# Shaping a nanobody against a bacterial response regulator

The target was a response regulator from Acetobacteraceae, possibly a single domain of the full protein. Its binding site combined a hydrophobic patch, formed by helices and an adjoining loop, with an acidic rim.

Target sequence: MDNRVLAGRVVLVADDEPMILEILAEHCASLDMTVFEAGDGVQALRLVEARPEIEIVVTDVRMPGLDGPSLVERASSIRPDLKVIFVTGYTTYRSSVWPILRKPFDLDQLETALCRALTEAGSTQE

Starting nanobody: DVQLVESGGGLVQPGGSLRLSCAASESIFLSNIMAWYRQGPGEQRELVAVILDRGRLVYADSVKGRFTISRDNAKNMVYLLMSNLRPEDTAVYYCNRIFWEPWGQGTQVTVSS

In silico complex, binder last:
């Protein structure tokens, strides 16, 4: 996928580890994306509610309070068109709906996942 | 094919200083994000310091103000200057591209009174 597809697209990154959040956000910004950051699931959900321009959420699975899966469940009910990518070191988490990038992963893998999620039309009706 | 060689570790007294070096292959340096990690006894590997792709430096709170990450692109080197070392800094230190799987052998830093 051509990463020019990502320019101007809007992503929310959610992770409770400040260094990881900053790294993921900076990488997305280097792809010319518009980036929102949340340090927990509650903050992330509030951003999804407030910012209809957010197209995709990149979220950790384990976060205190509202965890990634709970965030995604609530966000998807508000925004059925919202795309999701999970990023996790938690080896037993499974999703039949959303892509999972398991740590350790290459940042090029995140770029590929973003491109696939935002350019593939096969899931547009749901 | 990926080569990471960490060096410069050793035994130091609390309050001492060390400079760690990392010789990395050019394919790793093509990544704009390089990092130092450490793994203490019985602990998971954790991020310590990062050079982001726009040159911004990010540090774990536990080392902020004491550690400095830098790189020399002409030499394919990444450095970690550690000062005012504490016993809790004892760990094997690794350099790597962020989230990258191949690891070097690391370099042991031991801070003991």

Residues are numbered sequentially along each chain, not by an antibody scheme. All structures and binding outcomes described here were predicted computationally, not measured.

Initially, the binder's Phe99, in CDR3, lay against target Ile20, Leu24, Lys103, Phe105 and Leu107, and its backbone hydrogen-bonded to that of Phe105. Binder Leu47, Val50, Leu52, Val58 and Ile98 covered the helix bearing target Met19 and Ile23. Each mutant was built on and compared with the template, meaning the best design so far.

## 1. Y59F and I98R

The Y59F, I98R mutant scored far below the template and could not be placed reliably on the target. Binder Ile98 had rested on target Ile23, whereas Tyr59, in CDR2, only grazed target Met19. A charge beside the hydrophobic patch was a plausible cause.

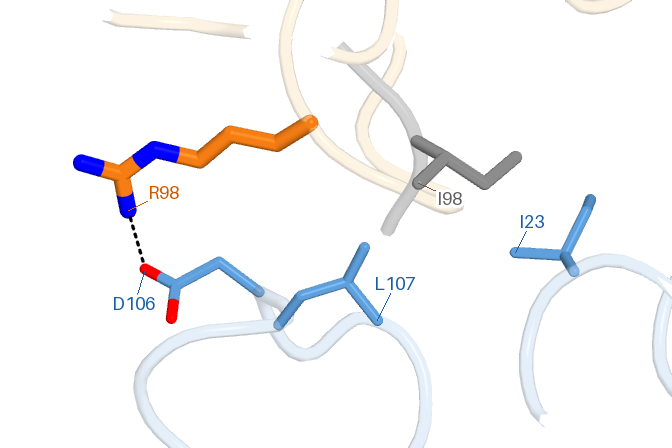
I98R is shown with target Ile23, Asp106 and Leu107, with the old side chain gray, the new one orange and the target residues blue. Each close-up shows one of several predicted models, with close polar atoms joined by dashes; the discussion ignores those that don't recur across predictions.

## 2. D53K and R97H

Combining D53K with R97H gave a weaker expected binder, with an uncertain binding mode. Binder Asp53, in CDR2, had lacked a steady partner, but Arg97, in CDR3, had formed a salt bridge with target Asp106. Histidine, shorter and mostly uncharged, probably could not replace it.

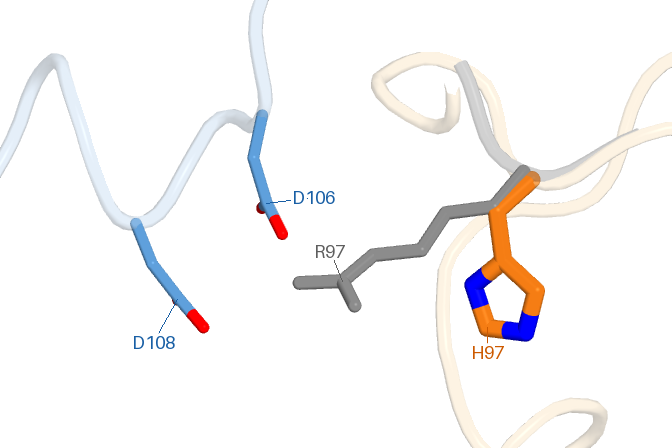
R97H is overlaid on the earlier design's pose, near target Asp106 and Asp108.

## 3. R54Y and F99I

With R54Y and F99I, the design scored far below the template, and no dependable complex emerged. Binder Arg54, in CDR2, had merely brushed target Ser30, so removing the aromatic ring from the center of the interface was the likelier cause.

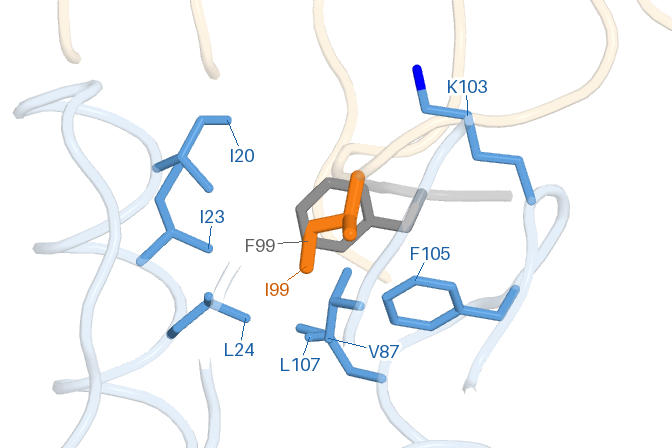
F99I is shown among target residues including Ile20, Leu24, Phe105 and Leu107.

## 4. R56K and L57T

The CDR2 mutations R56K and L57T scored about level with the template and were not kept. Lysine preserved the positive charge and the salt bridge to target Glu22, while neither side chain at binder position 57 engaged the target consistently.

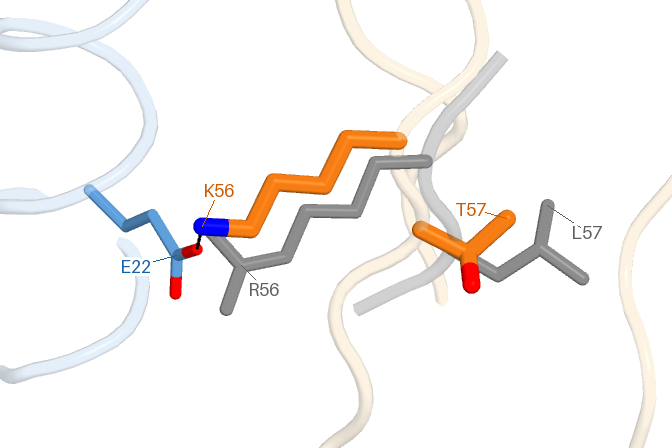
R56K and L57T are shown with target Glu22.

## 5. R54K and R97N

A mutant bearing R54K and R97N was expected to be a weaker binder, and its placement was unresolved. The lysine conserved a peripheral charge, but neutral asparagine could not form a salt bridge with target Asp106, again suggesting that binder Arg97 mattered.

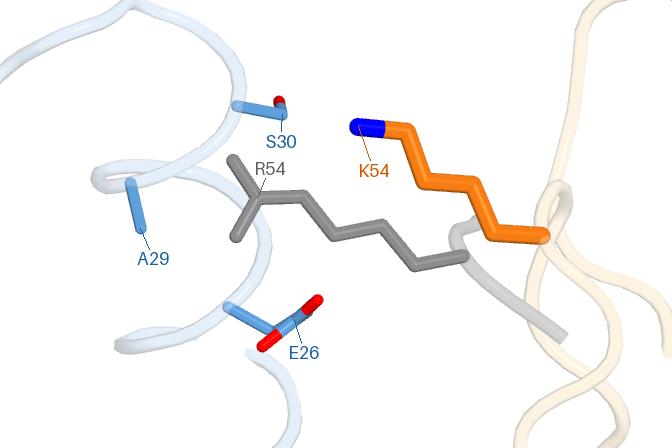
R54K is overlaid on the earlier design's pose, beside target Glu26, Ala29 and Ser30.

## 6. V50I and D53Q

Together, V50I and D53Q scored below the template. Binder Val50, in CDR2, had sat against target Met19 and Ile23, while Asp53 had no lasting contact to lose. An extra carbon at position 50 may have crowded the helix, although no reliable pose was available to show this.

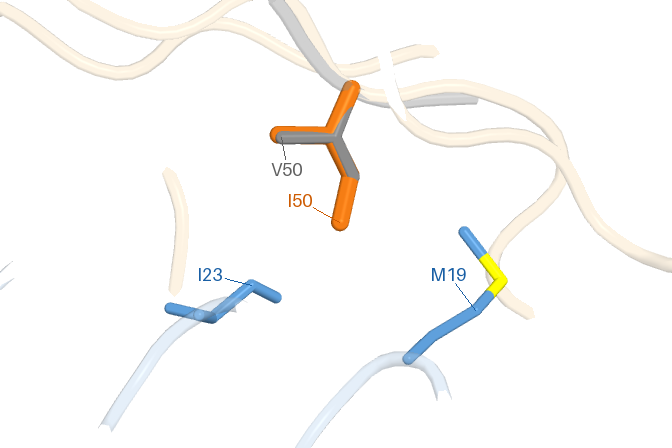
V50I is shown with target Met19 and Ile23.

## 7. R56F and I98P

Weaker binding was predicted for R56F with I98P, and the geometry of the complex was unclear. Phenylalanine removed the charge that had paired with target Glu22. Proline replaced a side chain touching target Ile23 and might also have distorted CDR3.

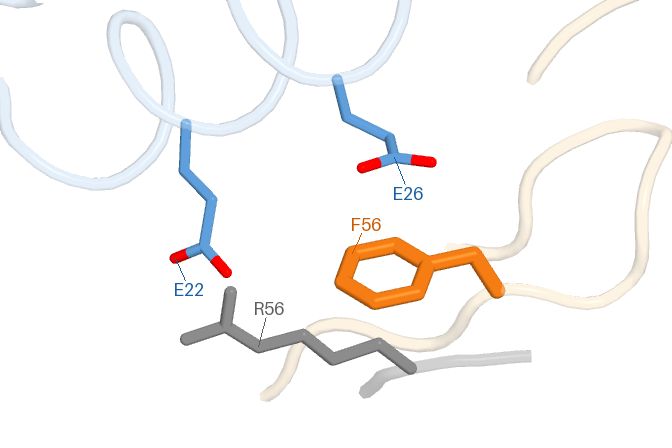
R56F is shown with target Glu22 and Glu26.

## 8. L52M and R54S

The L52M, R54S mutant scored above the template and replaced it. In CDR2, flexible Met52 retained leucine's contacts with target Ile23 and Glu26. Binder Ser54 donated a hydrogen bond to Glu26, where arginine had only skimmed target Ser30, and binder Arg56 settled against target Glu22. The small hydroxyl side chain appeared to suit the acidic rim, but neither mutation was tested alone.

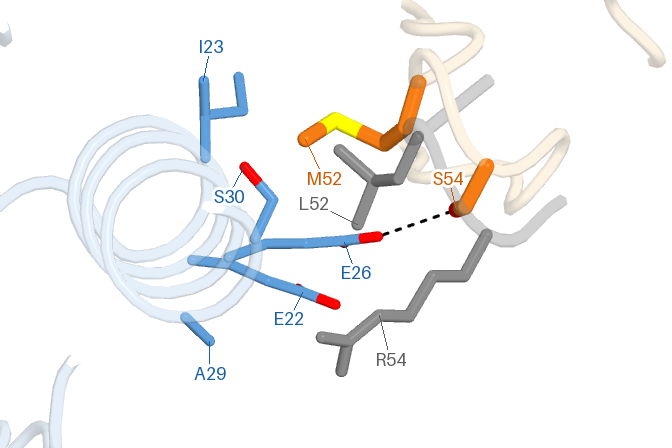
L52M and R54S are shown with target residues including Glu22, Ile23, Glu26 and Ser30.

## 9. R56K and W100L

Adding R56K and W100L gave a stronger expected binder, which became the template. Binder Lys56 kept the salt bridges that arginine by then made with target Glu22 and Glu26, and also lay against Glu26. In CDR3, Leu100 took over tryptophan's contacts with target Phe105 and Asp106, while binder Phe99 newly reached target Ile23. R56K had made little difference in mutant 4, hinting at a role for leucine, though the background differed.

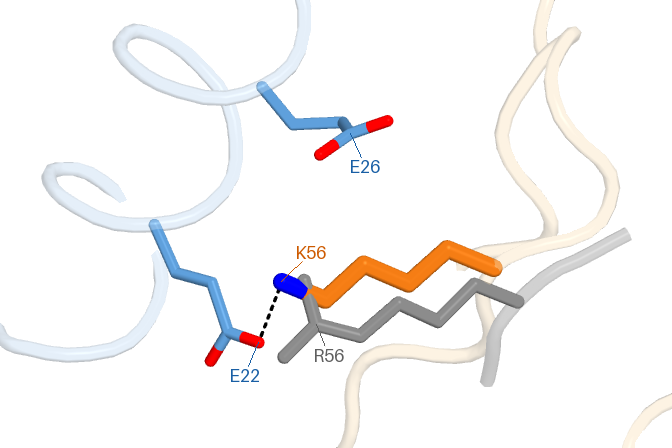
R56K is shown beside target Glu22 and Glu26.

## 10. D53R and V58I

With D53R and V58I, the design scored above the template, and both mutations were carried forward. Binder Arg53 formed a salt bridge with target Asp108, giving a previously unengaged position a complementary partner. Ile58, also in CDR2, touched target Met19, Glu22 and Ile23 as valine had, perhaps filling the space more completely. Either change could have contributed.

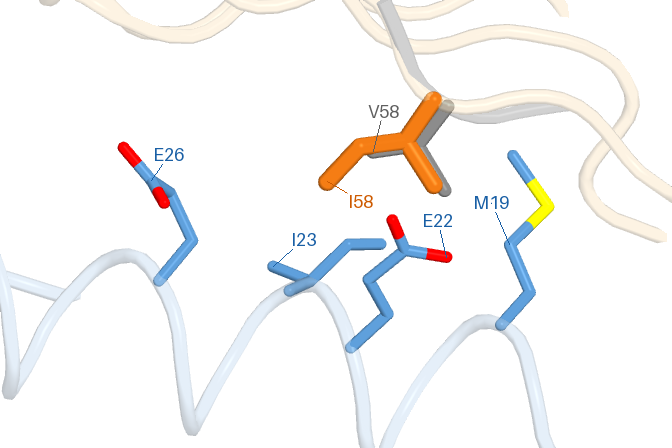
V58I is shown with target Met19, Glu22, Ile23 and Glu26.

## 11. Y59M and L100V

The pairing of Y59M and L100V scored far below the template. Binder position 59 remained at the fringe of target Met19, but Val100 met target Pro104 instead of Phe105 and Asp106. Binder Ser54 lost its hydrogen bond and Phe99 lost target Ile23, while Ile33, in CDR1, moved against target Leu107. These scattered changes suggested that the nanobody had shifted.

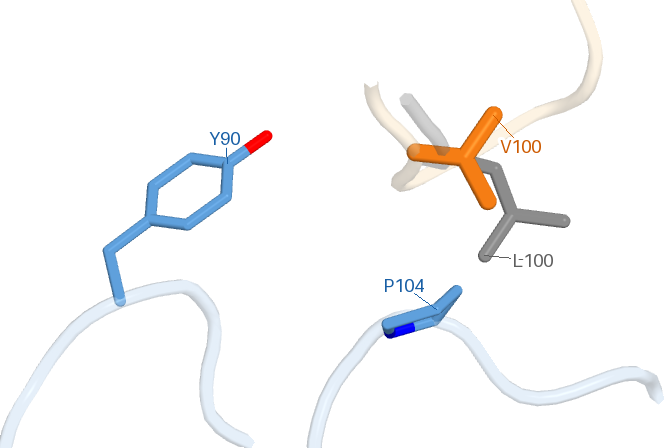
L100V is shown near target Tyr90 and Pro104, with the old binder overlaid on the new pose.

## 12. R53H and L100M

The R53H, L100M mutant was expected to be a weaker binder. Methionine preserved leucine's contacts with target Phe105 and Asp106, whereas histidine gave up the salt bridge to target Asp108. The missing charge pair offered the simplest explanation.

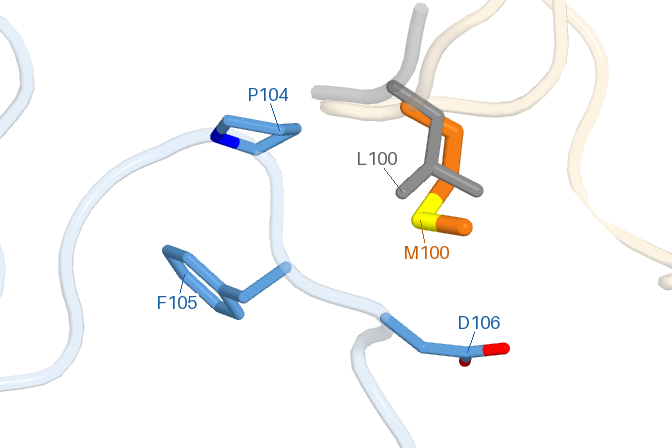
L100M is shown with target Pro104, Phe105 and Asp106.

## 13. M52L and L100G

Far weaker binding was predicted for M52L with L100G. Binder Leu52 touched only target Glu26, where methionine had also reached Ile23 and His27. Glycine had no side chain to offer the target loop. Binder Ser54, Ile98 and Phe99 each lost an interaction, which closer contact between binder Ile33 and target Leu107 apparently did not offset.

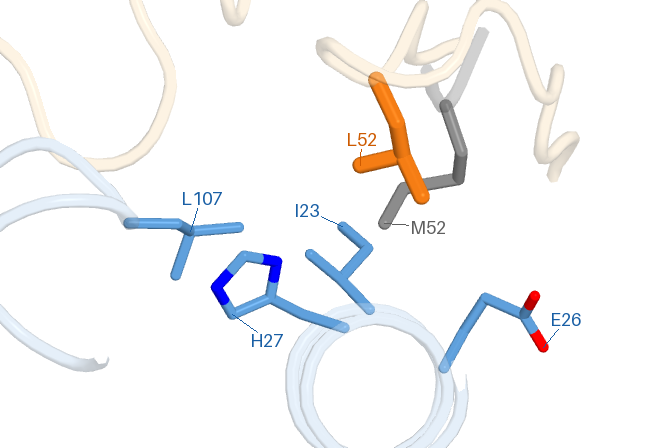
M52L is shown with target Ile23, Glu26, His27 and Leu107.

## 14. R53K and L100Y

Introducing R53K and L100Y put the design far below the template. Binder Lys53 still paired with target Asp108, but Tyr100 left target Phe105 and Asp106 for Pro104. The binder also lost the Ser54 hydrogen bond, the Lys56 bridge to target Glu22 and the Ile98 contact with target Leu107. Tyrosine was the likelier culprit, though not through bulk alone, since tryptophan had fitted earlier.

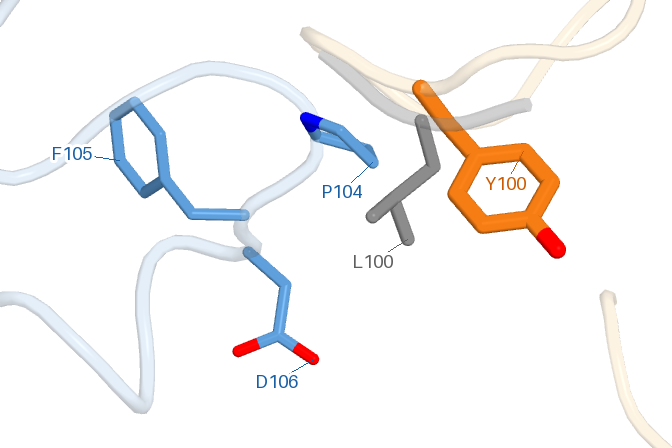
L100Y is shown beside target Pro104, Phe105 and Asp106.

## 15. I33P and I58V

The I33P, I58V mutant scored below the template. Proline, like isoleucine, scarcely reached target Leu107, and valine retained target Met19, Glu22 and Ile23. The contacts did not explain the decline.

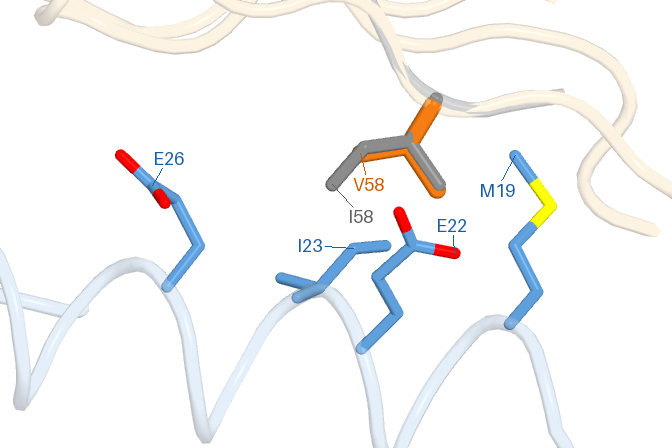
I58V is shown with target Met19, Glu22, Ile23 and Glu26.

## 16. V50D and L100Y

V50D and L100Y together made a far weaker expected binder, with no well-defined pose. Aspartate put a charge where valine had met hydrophobic target Met19 and Ile23, which was probably costly. Tyrosine, however, had already accompanied a large decline.

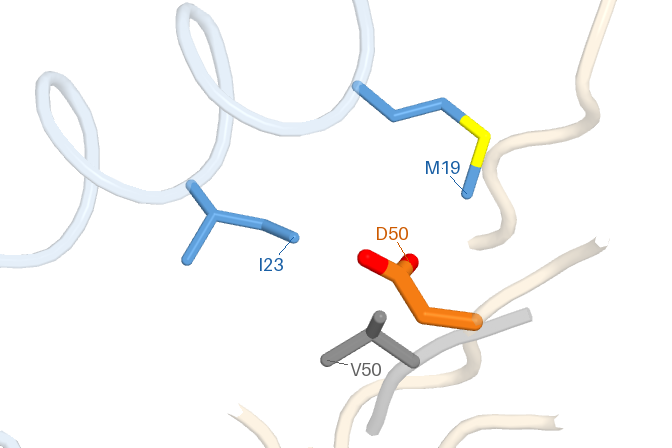
V50D is shown beside target Met19 and Ile23.

## 17. V50P and L100A

Carrying V50P and L100A, the nanobody scored far below the template. Proline kept target Ile23 but lost Met19, and alanine only grazed target Pro104 in place of leucine's loop contacts. Although binder Ile33 gained target Leu107, packing seemed poorer at both helix and loop.

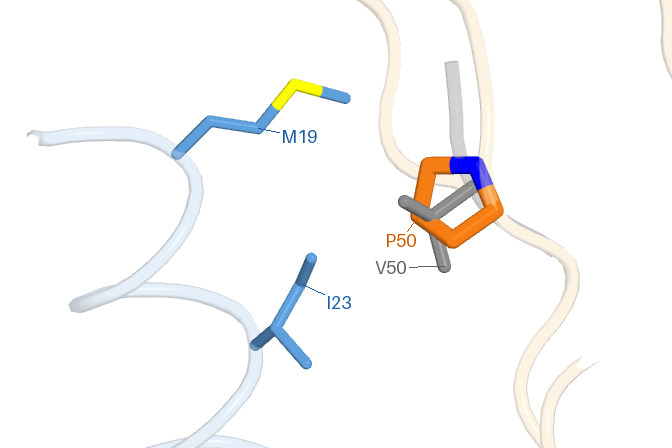
V50P is shown with target Met19 and Ile23.

## 18. L100G and E101G

The CDR3 mutant with L100G and E101G was expected to be a weaker binder. Leucine had covered target Phe105 and Asp106, and glutamate had leaned on target Pro104, which the glycines hardly reached. Binder Val50 and Phe99 lost target Met19 and Ile23, respectively, while binder Ile33 gained target Leu107, again suggesting a shift.

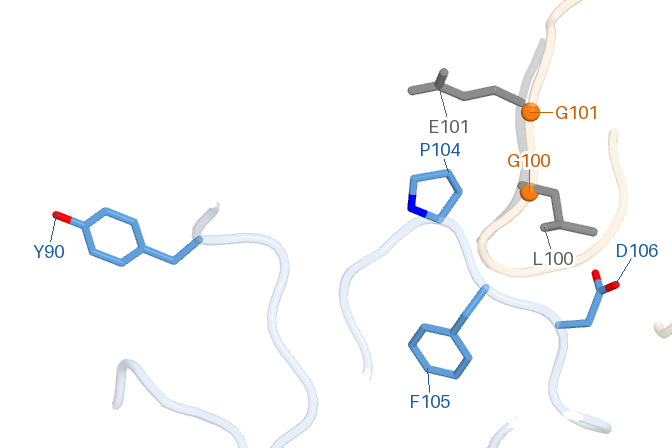
L100G and E101G are shown with target Tyr90, Pro104, Phe105 and Asp106.

## What the target wants from a binder

The best design was mutant 10, carrying L52M, D53R, R54S, R56K, V58I and W100L. It scored far above the starting nanobody, and its interface was predicted with confidence.

Final sequence: DVQLVESGGGLVQPGGSLRLSCAASESIFLSNIMAWYRQGPGEQRELVAVIMRSGKLIYADSVKGRFTISRDNAKNMVYLLMSNLRPEDTAVYYCNRIFLEPWGQGTQVTVSS

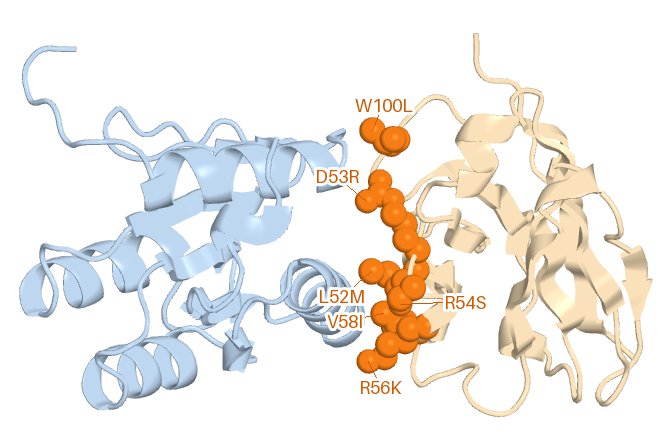
The final complex is shown with the target pale blue, the binder pale orange and the side chains that differ from the start as orange spheres.

Because mutations came in pairs, preferences at individual positions remain inferences. The predictions favored a hydrophobic center: binder Phe99 and Ile98 between target Ile23 and Leu107, with binder Val50, Met52 and Ile58 along the target helix. At binder position 100 they favored leucine against target Phe105 and Asp106. Tryptophan and methionine also made these contacts, whereas valine, alanine, glycine and tyrosine did not.

Around the acidic rim, the predictions favored positive charges and a small hydrogen bond donor: binder Arg53 for target Asp108, binder Lys56 for target Glu22 and Glu26, and binder Ser54 for target Glu26. They also favored keeping binder Arg97, although its initial salt bridge was not among the final contacts. The changes to avoid were charges or prolines at binder positions 50 and 98, loss of the ring at 99, small side chains or tyrosine at 100, and removal of the positive charges paired with the rim.